Side-chain swaps in a minibinder for ribosomal protein L30

The target is 50S ribosomal protein L30 from a Nitrososphaerota archaeon.

Target sequence: MALLVVRIRGTINVPYWALTTLKNLYLNKKFSATLVPETSNYLGMLRKINQWVAWSKADSDIVKTLIEKRGKKRAPKSTSKTKKDGENSGEFKGIDELVDVIINDKLKFSELRNFKPWFNLNSPKGGFKRNTKKQFSDGGILGNNKDLLEIVKKMV

Starting minibinder: GISVEELRRRFPGIPREHLRSFRNMVYSALPDGASPEEIEREAREFARDVKLDPRRLLEVYRVIARQ

Every structure and outcome here is computed, and none has been checked by experiment.

Problem: The starting binder is our template, the best design so far. Ser28 and Ala29, in its second helix, both rest against target Arg47. What do the swaps Ser28Phe and Ala29Tyr do together?

Solution: Predicted binding is much weaker, and the model cannot place the binder reliably. Two aromatic rings may be too bulky here, though neither can be blamed alone.

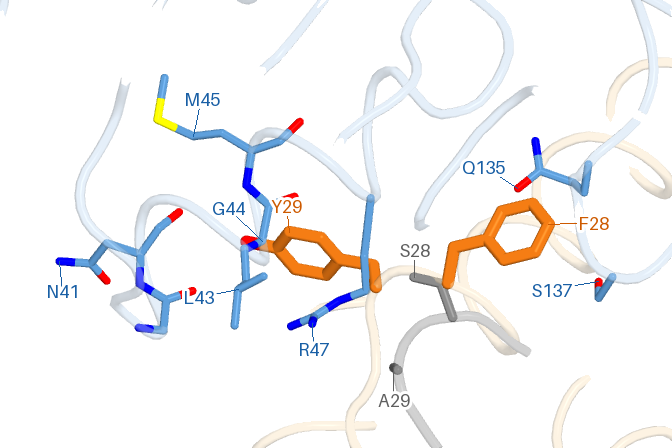
Ser28Phe and Ala29Tyr near target Leu43, Gly44, Arg47 and Gln135, with old side chains in gray, new ones in orange and target residues in blue. The close-ups each come from a single predicted structure, whose polar contacts are dashed; a bond that most other predictions lack is treated as absent in the text.

Problem: What about Ala29Trp by itself, at that same contact with target Arg47?

Solution: This design scores far below the template, with no dependable binding arrangement. Alanine's methyl group probably fits a space that cannot hold tryptophan.

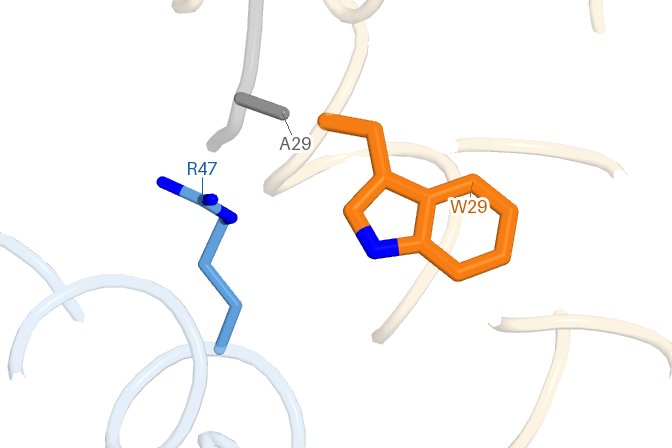
Ala29Trp beside target Arg47.

Problem: In the same binder helix, Asn24 lies against target Gln135 and Met25 against target Arg47. How does Asn24Ser with Met25Asn fare?

Solution: Predicted affinity is far lower, and the binder's position becomes uncertain. Both side chains get shorter, so either may fall short of its partner.

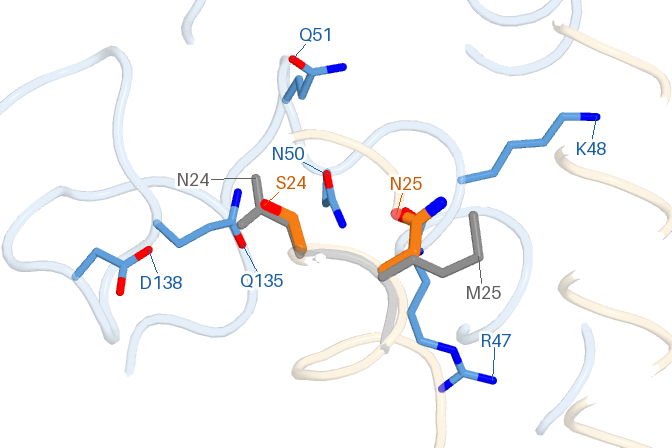
Asn24Ser and Met25Asn near target Arg47, Lys48, Asn50 and Gln135.

Problem: Binder Arg20, also in the second helix, only grazes target Gln51. Does Arg20Lys matter?

Solution: Predicted binding is essentially unchanged, so the template stays. Lys20 makes no lasting contact with the target. The swap keeps the positive charge, and there was little contact to lose.

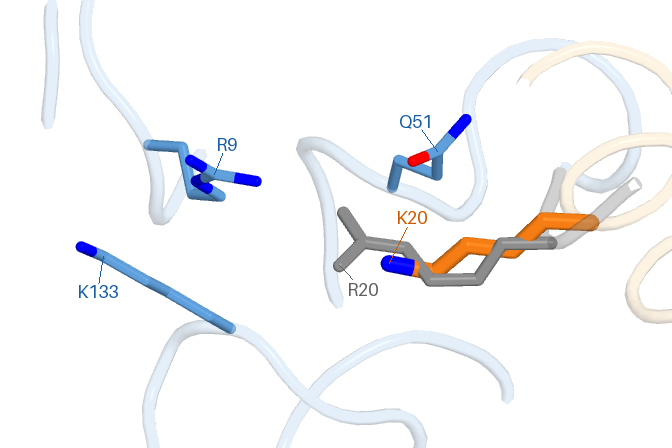
Arg20Lys near target Arg9, Gln51 and Lys133.

Problem: Binder Arg23, further along that helix, brushes target Asp138, while Ala29 meets target Arg47. What follows from Arg23Lys plus Ala29Gly?

Solution: By the model, this design is much less likely to bind, and it finds no convincing placement. Glycine removes the methyl contact and tends to loosen helices, but the lysine could also contribute.

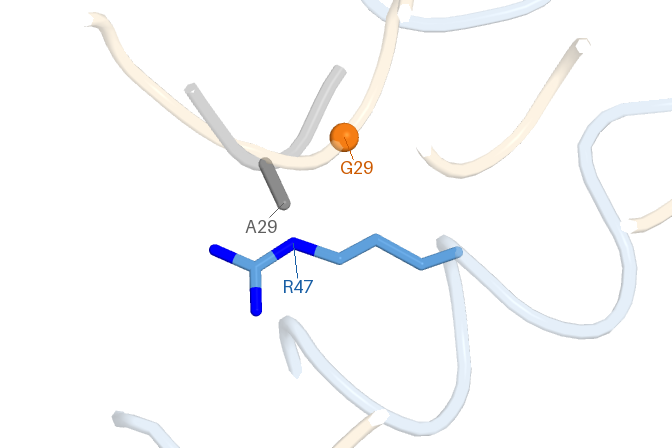
Ala29Gly beside target Arg47.

Problem: In the binder's third helix, Asp49 leans on target Trp17 and forms a salt bridge with target Lys48. What is the effect of Asp49Gln?

Solution: The predicted effect is negative, and the modelled complex is unreliable. Glutamine is neutral, so the lost charge pairing with Lys48 is the likely cost.

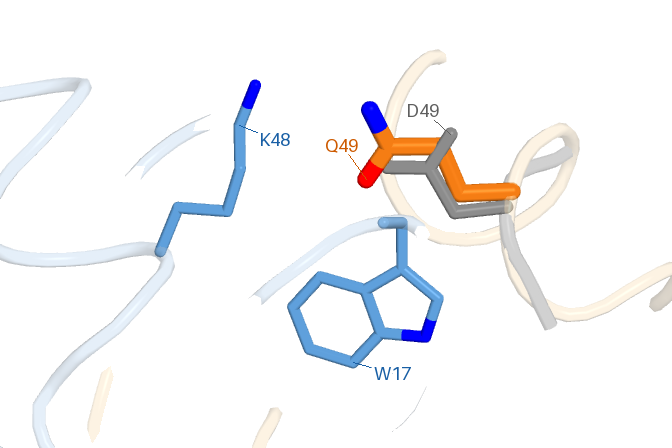
Asp49Gln near target Trp17 and Lys48.

Problem: Binder Asp32, in the second helix, forms a salt bridge with target Arg47, and Arg23 lightly touches target Asp138. How do Arg23Lys and Asp32Glu perform together?

Solution: The design scores below the template, without a trustworthy docking position. Both charges are preserved, which suggests that side-chain length or shape matters at one or both sites.

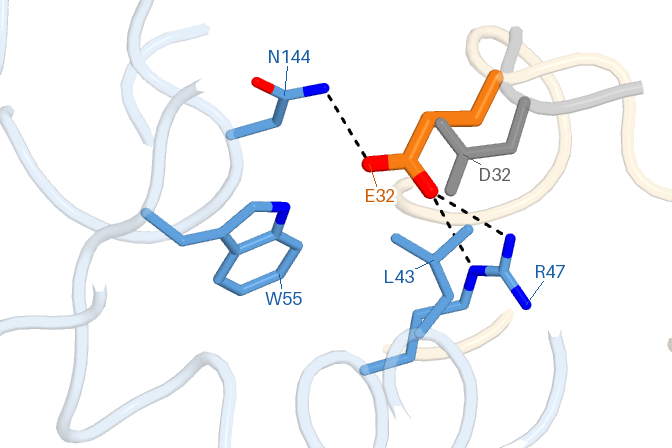
Asp32Glu near target Leu43, Arg47, Trp55 and Asn144.

Problem: What happens with Arg23Glu alone, at the binder's light contact with target Asp138?

Solution: Predicted affinity is lower, and the model is unsure where the binder sits. Glutamate may repel Asp138, whereas arginine offers both the opposite charge and a long reach.

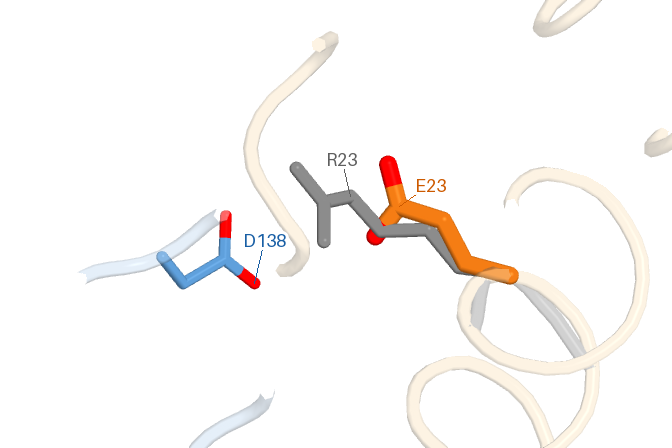
Arg23Glu near target Asp138.

Problem: Binder Asn24 rests on target Gln135. How does Asn24Val compare?

Solution: Predicted binding is weaker, with no well-defined complex. Valine is similar in size but branched and nonpolar, so this polar patch may prefer asparagine's amide.

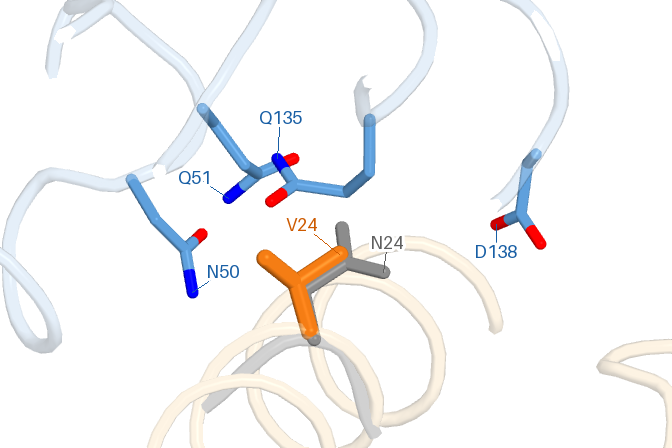
Asn24Val near target Asn50, Gln51, Gln135 and Asp138.

Problem: Binder Met25 lies along target Arg47, while Pro31, near the end of the second helix, has no consistent target contact. What do Met25Tyr and Pro31Ala do?

Solution: The predicted effect is strongly negative, and the binder has no reliable placement. A rigid ring may fit worse than flexible methionine, or removing proline may alter the backbone.

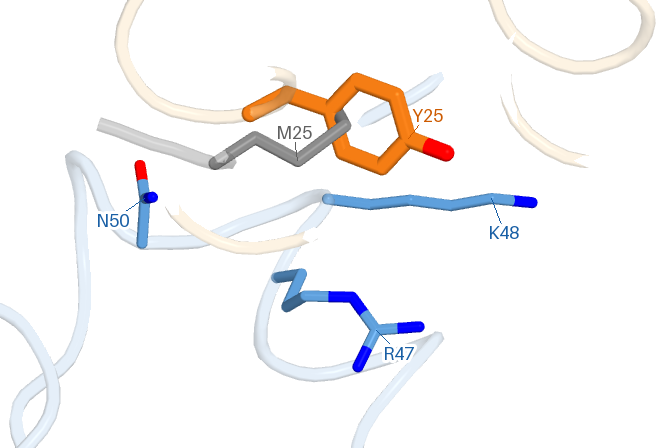
Met25Tyr near target Arg47, Lys48 and Asn50.

Problem: Binder Ser28 touches target Arg47, and Phe46, in the third helix, sits against target Trp17. What comes of Ser28Asn with Phe46Tyr?

Solution: Predicted binding is much stronger, and this design becomes the template. Asn28 contacts target Arg47 and Trp55, and hydrogen bonds to target Gln135 and the backbone of target Asn144. Tyr46 keeps the contact with Trp17. The amide's new bonds are a plausible explanation, though this design cannot separate the two swaps.

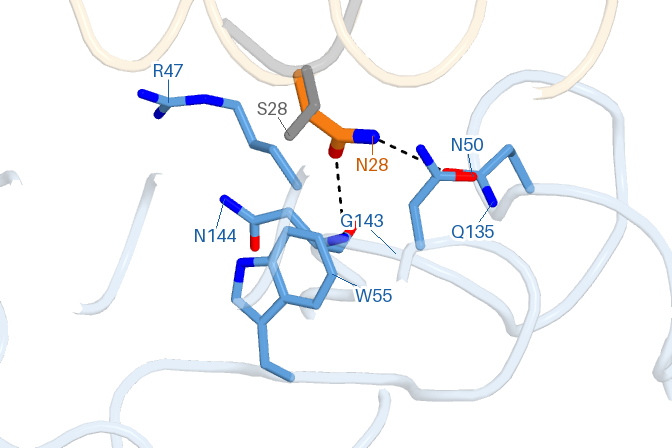
Ser28Asn near target Arg47, Trp55, Gln135 and Asn144.

Problem: Binder Asn28 now sits against target Arg47 and Trp55, bonded to Gln135 and the Asn144 backbone. What does Asn28Arg do?

Solution: It scores far below the template, and the predicted arrangement becomes doubtful. Arginine is probably too long to reproduce those bonds, and it brings a positive charge close to Arg47.

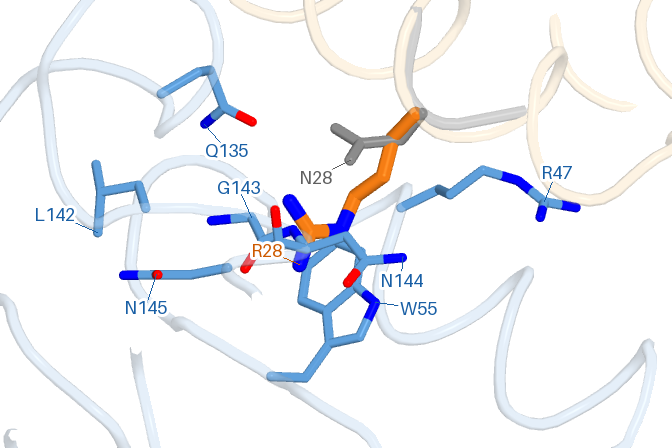
Asn28Arg near target Arg47, Trp55, Gln135 and Asn144.

Problem: Binder Ser21, in the second helix, hydrogen bonds to target Gln51, while the binder's own Lys51 lies in a loop without stable target contact. How do Ser21Val and Lys51Ile fare?

Solution: Predicted affinity is higher, and both swaps join the template. Val21 nestles against target Gln51, and its backbone hydrogen bonds to target Asn50. Ile51 still has no regular partner on the target.

Elsewhere, binder Met25 gains contact with target Arg47 and Lys48, and binder Glu42 with target Gly44. Binder Asn28 loses contact with target Arg47, and binder Asp32 with target Leu43. The helix may be seated better, but either swap could be responsible.

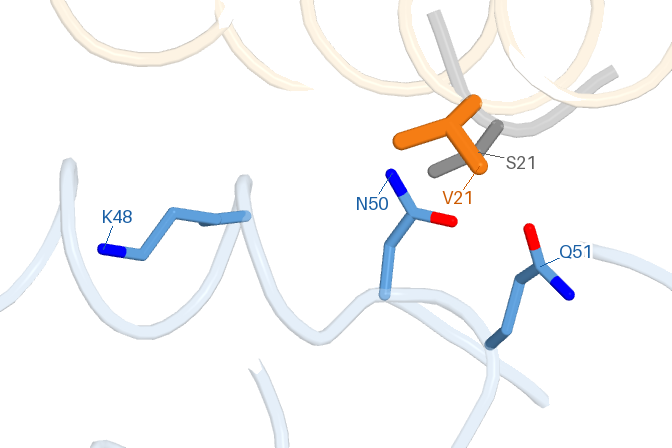
Ser21Val near target Lys48, Asn50 and Gln51.

Problem: Binder Val21 meets target Asn50 and Gln51, and Ala29 still touches target Arg47. What about Val21His with Ala29Met?

Solution: The model finds this design far less likely to bind and cannot settle on its position. Both replacements are larger, so crowding at either site is plausible.

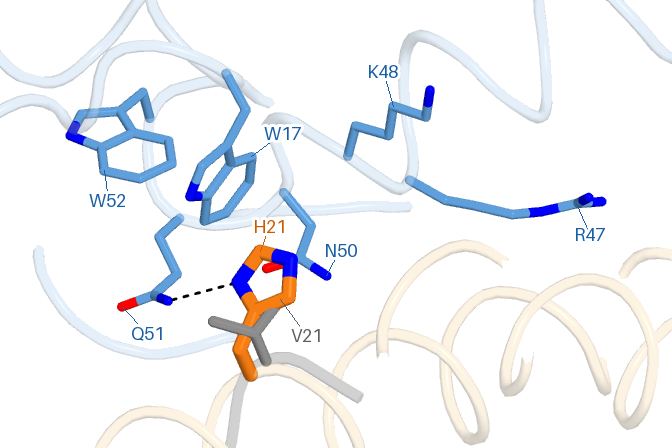
Val21His near target Lys48, Asn50 and Gln51.

Problem: Binder Asn28 rests on target Trp55 and bonds to target Gln135 and the Asn144 backbone. What happens with Asn28Ser, which restores the original residue while keeping Tyr46?

Solution: Predicted binding is much weaker. Ser28 touches only target Arg47. The binder also loses Val21's bond to target Asn50, Asn24's contact with target Gln135, and a salt bridge that Arg23 has by now formed with target Asp138. New contacts from binder Glu38 and Arg41 to target Ser40 do not compensate.

This swap isolates the value of Asn28. It seems long enough to reach partners that serine misses, yet compact enough to fit, and may hold the whole helix in place.

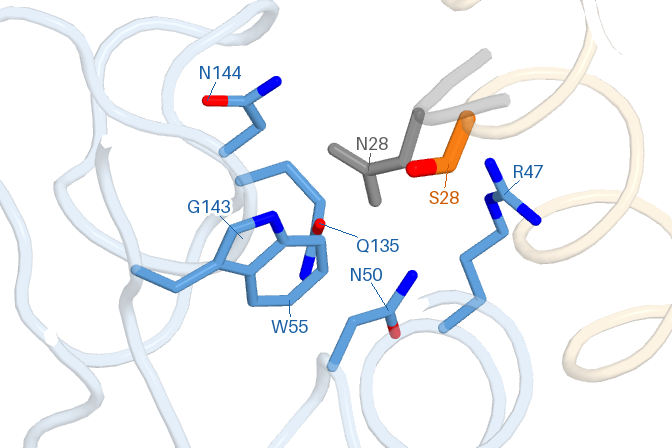
Asn28Ser near target Arg47, Trp55, Gln135 and Asn144.

Problem: In the current template, binder Arg20 has no persistent target contact. What is the effect of Arg20Glu?

Solution: The predicted effect is positive, and the swap is kept. Glu20 only skims target Gln51. Binder Asn24 gains a hydrogen bond to target Asn50, while binder Glu42 loses contact with target Gly44. Glu20's own contact explains little. Since lysine made no difference earlier, reversing the charge near target Arg9 and Lys133 may be what helps.

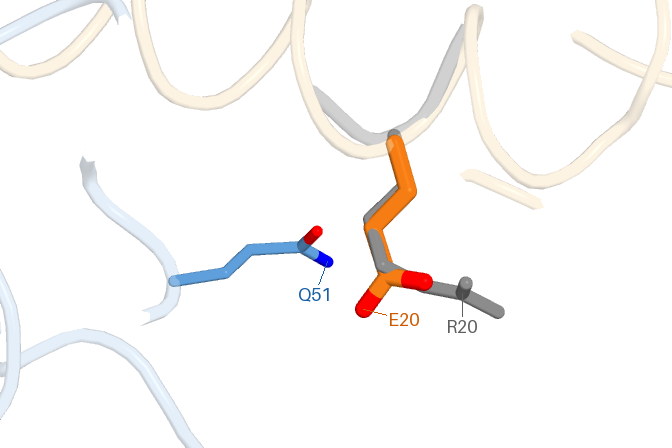
Arg20Glu near target Gln51.

That design is the best overall. It carries Arg20Glu, Ser21Val, Ser28Asn, Phe46Tyr and Lys51Ile, scores far above the starting binder, and has a confidently predicted interface.

Final sequence: GISVEELRRRFPGIPREHLEVFRNMVYNALPDGASPEEIEREAREYARDVILDPRRLLEVYRVIARQ

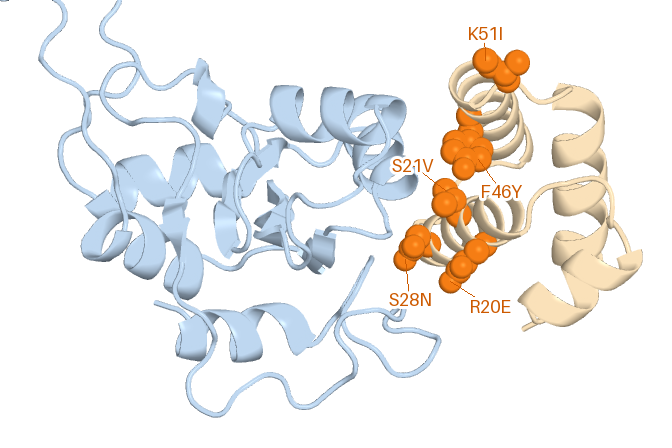
The whole final complex, with the target in pale blue, the binder in pale orange and side chains that differ from the start as orange spheres.

The predictions favor a binder whose second helix is anchored by asparagine at position 28, resting on target Trp55 and bonding to target Gln135 and the Asn144 backbone. Nearby, they favor binder Asn24 against target Asn50 and Gln135, Arg23 paired with target Asp138, and glutamate at position 20. Compact Val21 fits beside target Gln51, although its separate benefit is untested.

Around target Arg47, the favored design supplies acidic Asp32, Glu38 and Glu42, along with flexible Met25 and small Ala29. On the third helix, binder Tyr46, Asp49 and Val50 cover target Trp17, with Asp49 also pairing with target Lys48.

The predictions argue against tryptophan at binder position 29, serine or arginine at 28, valine at 24, glutamate at 23 and neutral glutamine at 49. Bulky residues at 21, 25 and 28, and glycine at 29, also look risky, though that evidence comes from paired swaps.